# A minibinder for a helical face of a Hymenobacter protein

The surface this binder covers is a mostly helical face of a chemoreceptor zinc-binding domain-containing protein from Hymenobacter. Leucine, valine and methionine lie among charged and polar side chains along one helix, which runs into a loop.

Target sequence: MNSESDIKQDFETALVKHMLFKSKLRSFLYGTQLAEGPVRDADQCGLGIWIQERWQGPLGSVSEWFELDRVHRQLHAEANKLMDMYQQGFQEQAREGLADLLPLTDRVPRLLQTIQDKLRTPR

Starting sequence of the 74-residue minibinder: MSKRRKLFFFFFESLLDVFFPKESEELYSKFIPIVIELEEDNEEEVFRKLSKFLSPRQLRIFKKYYKELKEELK

Folding the sequences together gives this model.
Amino acid sequence: MNSESDIKQDFETALVKHMLFKSKLRSFLYGTQLAEGPVRDADQCGLGIWIQERWQGPLGSVSEWFELDRVHRQLHAEANKLMDMYQQGFQEQAREGLADLLPLTDRVPRLLQTIQDKLRTPR
Amino acid sequence: MSKRRKLFFFFFESLLDVFFPKESEELYSKFIPIVIELEEDNEEEVFRKLSKFLSPRQLRIFKKYYKELKEELK
């Protein structure tokens, strides 16, 4: 195992899982019925599972790893609030809240890239 | 567009940003017409069309998550 290619593909998978979360949240707020747990709960999210599976490896020595976990959990807390707002009948306000959440969602790709770069450049 | 198709569309739109971060705008104009037609009865035809833009690895990722979303929405 090992190569730079394997690391790149693993982080690409994490990014795809994050995009799936974003797509499900957006789709829920536009009326799609779907399993709410993976959108509301960081520990049921594919990215969340990916993070926990790797907590004890060399990734745990990179400070951005802890920030990734924290930002990811914050995203689910905010998503949960928007989903509650939608179900309480404030559907347009919930959709507007998604726009306010987008900058936080964009931090995940940047953190993943930074972590990946640090793994490929020893320090 | 059905609610199920909206989820697929939103996800596939985001997936292009992962695969082609610098060229997604141009590729959207080629990608969108293909994905809009996606139904259960034309999956192989759509996959064949996508194979002209996606590498075999990218297509496998696309198919994997398409199947996961489809299963979830049953």

All structures and effects described here are model predictions, untested by experiment. Each design adds mutations to the parent, the best sequence so far, and is compared with it. The first parent is the starting sequence, which the model cannot place reliably on the target.

## Binder helices 1 and 4

Design 1, L7E/E13D, is predicted to diminish binding. In binder helix 1, a hydrophobic side chain becomes acidic and an existing acid is shortened. Neither this design nor the parent has a dependable position on the target, so contacts cannot explain the loss.

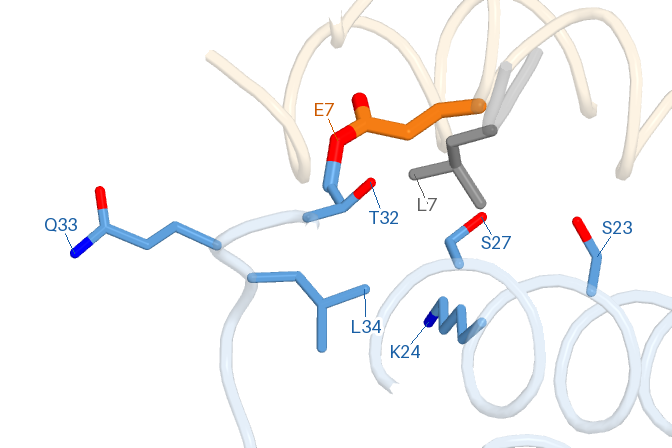
L7E with target S23, K24, S27, T32, Q33 and L34, showing the old side chain in gray, the new one in orange and target residues in blue. Throughout, dashed lines are the polar contacts of just the one model drawn; the text counts only contacts that most of the models share.

Design 2 introduces L69W/E72W, and predicted binding is weaker. The tryptophans add aromatic bulk to binder helix 4, but the extra hydrophobic surface does not produce a defined interface.

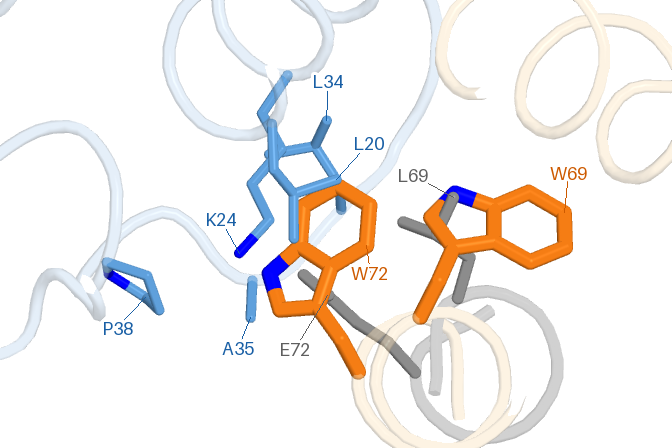
L69W and E72W with target L20, K24, L34, A35 and P38.

For design 3, F19L/E72D, the predicted effect is negative. Binder position 19 loses its ring but stays hydrophobic, while position 72 keeps its charge on a shorter side chain. The placement remains too uncertain to suggest a cause.

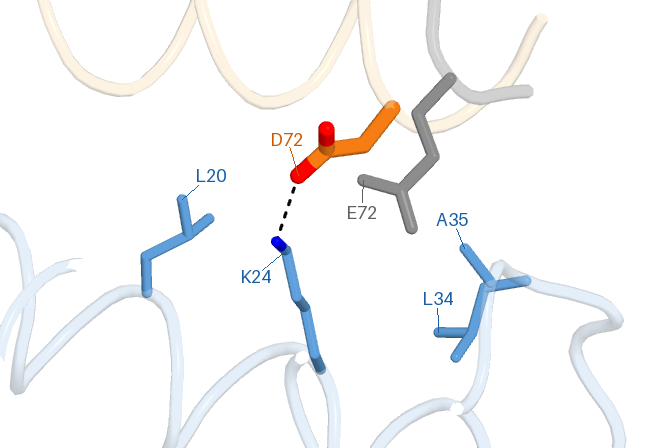
E72D with target L20, K24, L34 and A35.

With L15I/E72K in design 4, predicted affinity falls. The binder gains a β-branched residue in helix 1 and reverses a charge in helix 4, again without settling on the target.

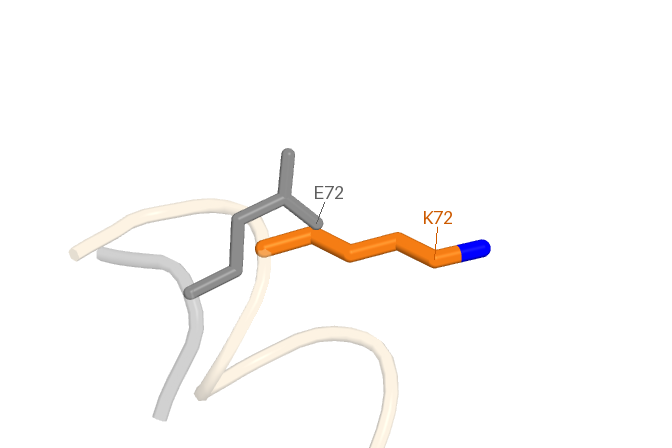
E72K, with the old binder superposed on the new pose and no target residue near enough to draw.

Design 5, L7N/E72F, is predicted to be deleterious. Binder helix 1 trades a leucine for a polar amide, and helix 4 trades an acid for an aromatic ring. There are no trustworthy contacts from which to apportion the loss.

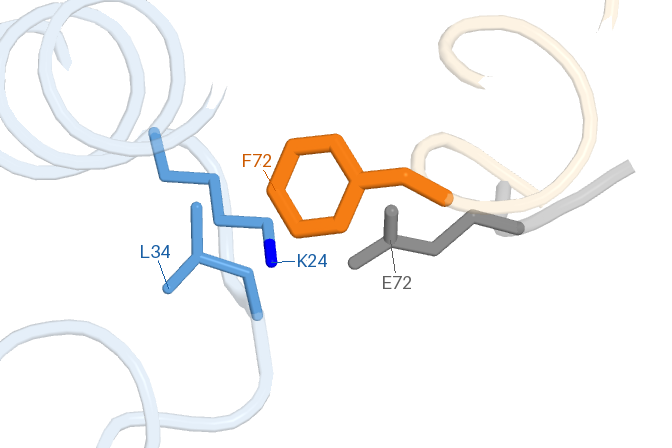
E72F with target K24 and L34, the old binder superposed on the new pose.

Design 6 carries L7I/L69F and has weaker predicted binding. Both binder positions change shape while staying hydrophobic, and the docking is still unresolved.

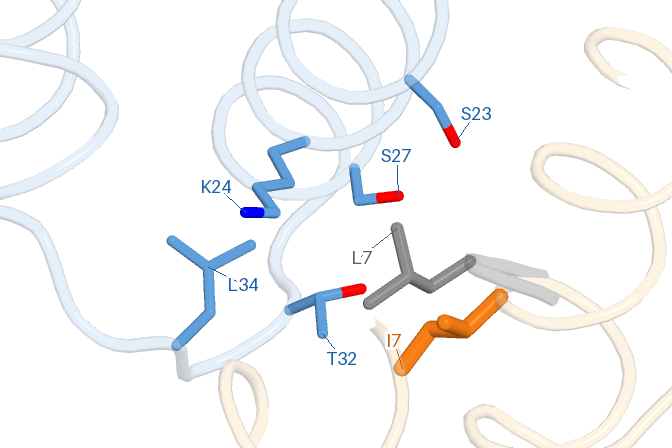
L7I with target S23, K24, S27, T32 and L34.

In design 7, K3R/F10T, predicted affinity falls. Binder position 3 stays positive, and position 10 exchanges a large ring for a small polar group. Without a reliable complex the reason is unclear, and the starting sequence remains the parent.

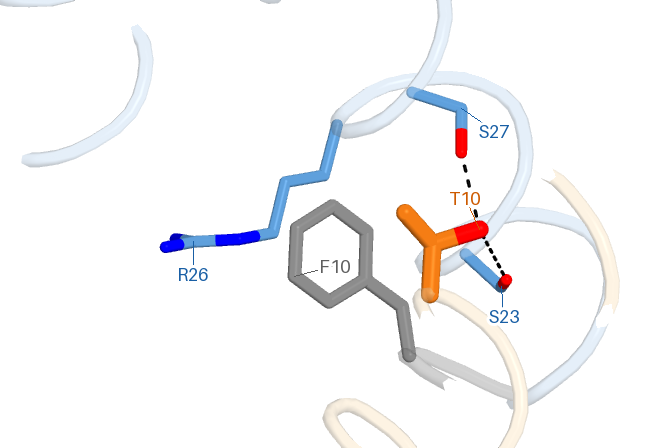
F10T with target S23, R26 and S27.

Design 8, E68I/E72L, is predicted to boost binding greatly. The binder now takes a defined position, with its I68 resting against target E12, T13 and V16, and its L72 against target V16 and K17. Aliphatic side chains plausibly cover the target valine better than glutamates do, and removing the acid at binder position 68 may also relieve repulsion from target E12. This design alone cannot divide the credit. Both mutations pass into the new parent.

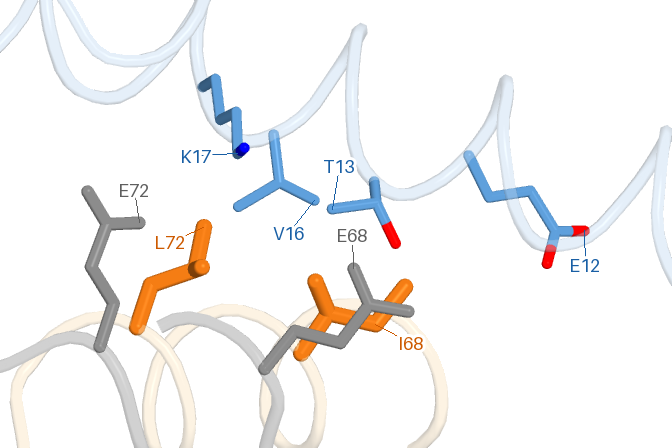
E68I and E72L with target E12, T13, V16 and K17, the old binder superposed on the new pose.

## The target helix and its adjoining loop

Design 9 makes K3L/L72R, and predicted binding is far weaker. In the parent, binder K3 touches T32 in the target loop, and binder L72 lies over target V16 and K17. After the mutations the model can no longer place the binder with confidence. Arginine beside target K17 could be repelled, but the loss of the binder's lysine may matter as well.

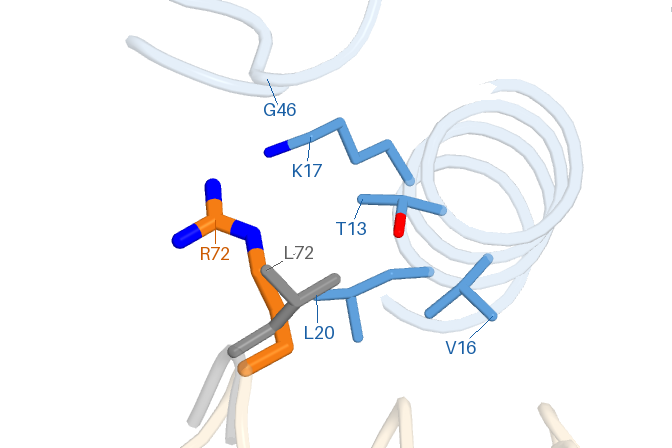
L72R with target T13, V16, K17, L20 and G46.

The predicted effect of design 10, K3Y/F10Y, is strongly negative. Binder Y3 retains the contact with target T32 and also reaches L34. Binder F10 lies against target S23, R26, S27 and Y30, whereas its tyrosine replacement loses the last of these. Elsewhere, binder K6 gains a hydrogen bond to target T32, and binder I68 parts from target T13. The added hydroxyl at position 10 may be hard to accommodate, though its effect cannot be separated from that of K3Y.

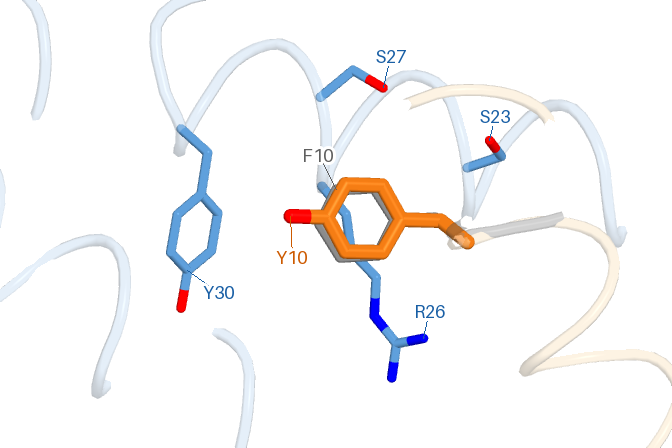
F10Y with target S23, R26, S27 and Y30.

With K6I/F19L in design 11, predicted affinity rises. Binder K6 hydrogen-bonds to the backbone of target Y30, while I6 instead sits against target S27. Binder F19 touches target L15, but L19 has no persistent partner on the target. Meanwhile binder V18 gains contact with target L15, and binder F11 with target L20. Helix 1 may be fitting the hydrophobic face more closely, enough to outweigh the lost hydrogen bond. Neither mutation is isolated, and both join E68I/E72L in the parent.

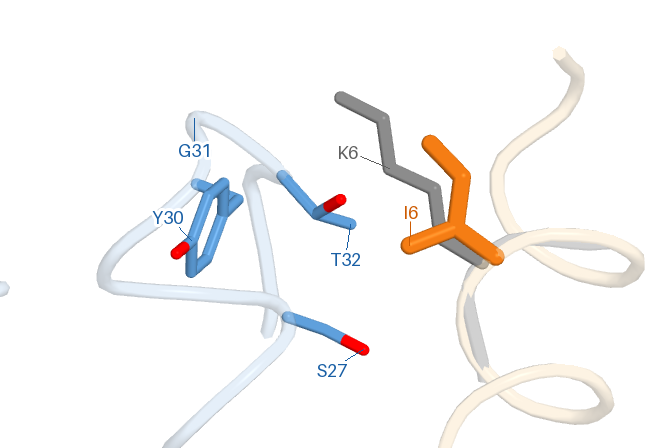
K6I with target S27, Y30, G31 and T32.

## Around target E12, V16 and K17

Design 12, K64R/L72E, is predicted to be roughly neutral. Like the lysine it replaces, binder R64 lies against target E12 and forms a salt bridge with it, close to the like charge of target K8. Binder E72 gives up target V16 but touches K17 and L20, forming a salt bridge with that lysine. Binder L7 loses contact with target L20.

The new ion pair may compensate for the lost hydrophobic contacts. Because glutamate is the starting residue at position 72, the result also suggests that E68I supplies much of the gain in design 8, although the sequence background differs. The parent is unchanged.

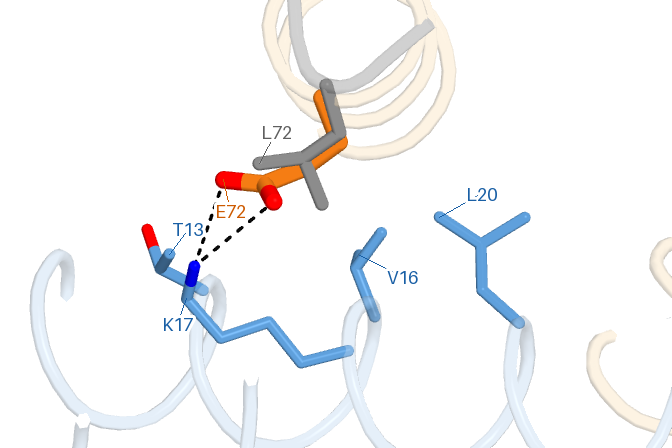
L72E with target T13, V16, K17 and L20.

Design 13, K3N/I68Q, is predicted to diminish binding sharply. In this parent, binder K3 contacts target T32 and Q33 and hydrogen-bonds to the Q33 backbone, while the shorter N3 keeps only T32. Binder Q68 still touches target V16 and hydrogen-bonds to the side chain and backbone of T13, but lacks isoleucine's close packing against E12 and T13. Binder L72 picks up target L20.

The new hydrogen bonds may not repay the cost of taking an amide out of water. A looser hold on the target loop is an equally possible cause.

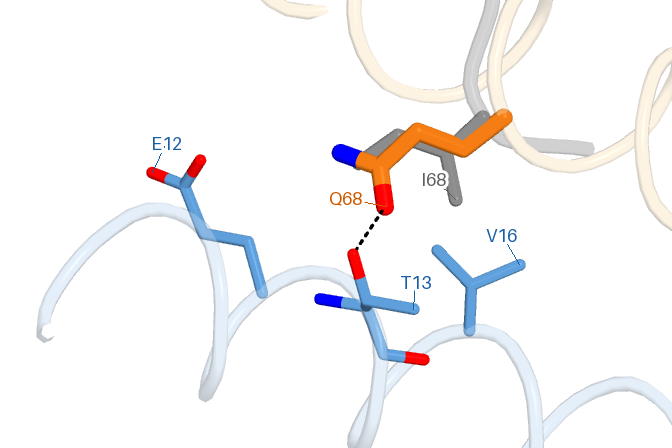
I68Q with target E12, T13 and V16.

Design 14 pairs K64R/I68L, and predicted binding is weaker. Binder R64 again preserves the lysine's interactions. Binder L68 keeps target E12 and V16 but loses T13, while binder L72 gains target L20. Since K64R also appears in the neutral design 12, I68L is the likelier cause. Isoleucine branches nearer the backbone than leucine does, which may suit this site better.

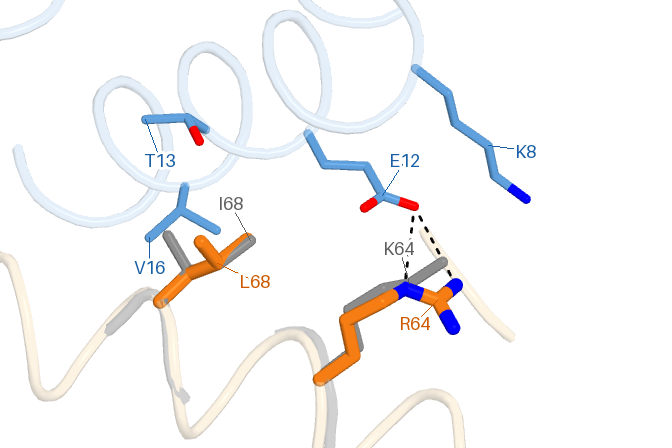
K64R and I68L with target K8, E12, T13 and V16.

## The middle of the interface

For design 15, F10Y/S14V, predicted affinity falls steeply. Binder Y10 keeps all of phenylalanine's partners this time, so losing target Y30 cannot be a general explanation for the designs containing F10Y. Binder S14 hydrogen-bonds to target R26, whereas V14 has no hydroxyl and instead meets target M19 and K22. Binder Y65 gains target M19 and binder L72 gains target T13, but binder I6 loses target S27. The missing hydrogen bond, the added tyrosine hydroxyl or both may outweigh the extra packing.

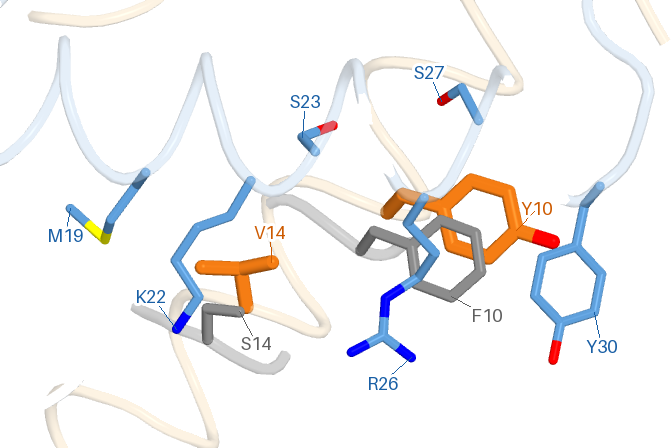
F10Y and S14V with target M19, K22, S23, R26, S27 and Y30.

Design 16, S14Y/Y65H, is predicted to be highly deleterious. The parent's S14 bonds to target R26 and its Y65 covers target E12, L15 and V16, but the mutant has no reliable placement. Tyrosine may be too large for binder position 14, and the smaller, more polar histidine may cover the target's hydrophobic patch poorly. The parent is retained.

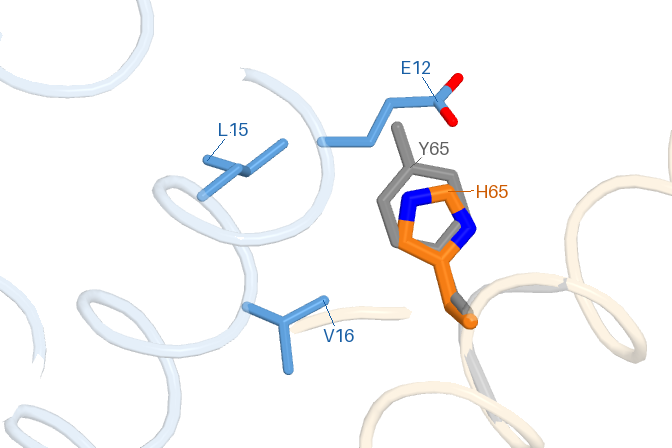
Y65H with target E12, L15 and V16.

## The whole interface

The best sequence is design 11, which differs from the start by K6I/F19L/E68I/E72L. Its predicted binding is far stronger than that of the starting sequence, and its interface is modelled with confidence.

Final sequence: MSKRRILFFFFFESLLDVLFPKESEELYSKFIPIVIELEEDNEEEVFRKLSKFLSPRQLRIFKKYYKILKELLK

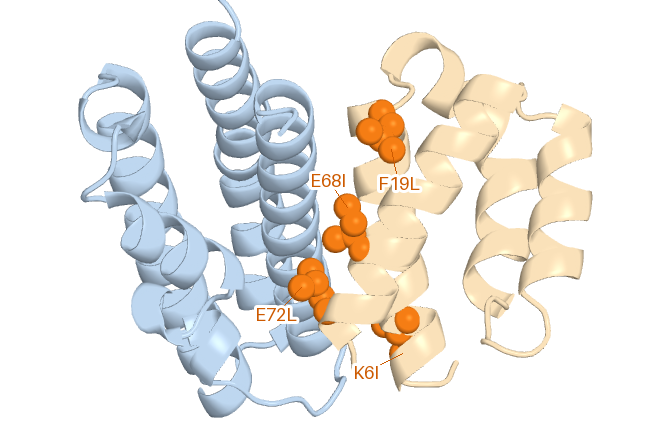
The whole final complex, with the target in pale blue, the binder in pale orange and the side chains that differ from the start as orange spheres.

The predictions favor a binder that covers the target's hydrophobic strip of L15, V16, M19 and L20 with aliphatic and aromatic side chains. Binder L7, F11 and V18 do this from helix 1, and Y65, I68, L69, L72 and L73 from helix 4. Isoleucine is the preferred residue among those tried at binder position 68. Position 72 appears more tolerant, accepting leucine or a glutamate that pairs with target K17. Binder I6 and L19 are favored as a pair.

Around this core, the favored model uses well-matched polar groups. Binder K3 reaches the backbone of the target loop, binder E13 and the small S14 engage target R26, and lysine or arginine at binder position 64 pairs with target E12. Binder F10 supplies a nonpolar ring among target S23, R26, S27 and Y30.

The predictions argue against replacing binder K3, adding a hydroxyl to F10 or putting a bulkier residue in place of S14. They also disfavor histidine at binder position 65, glutamate or glutamine at 68, and arginine at 72. Each of these cautions comes from paired mutations, so the share due to any single change remains an inference.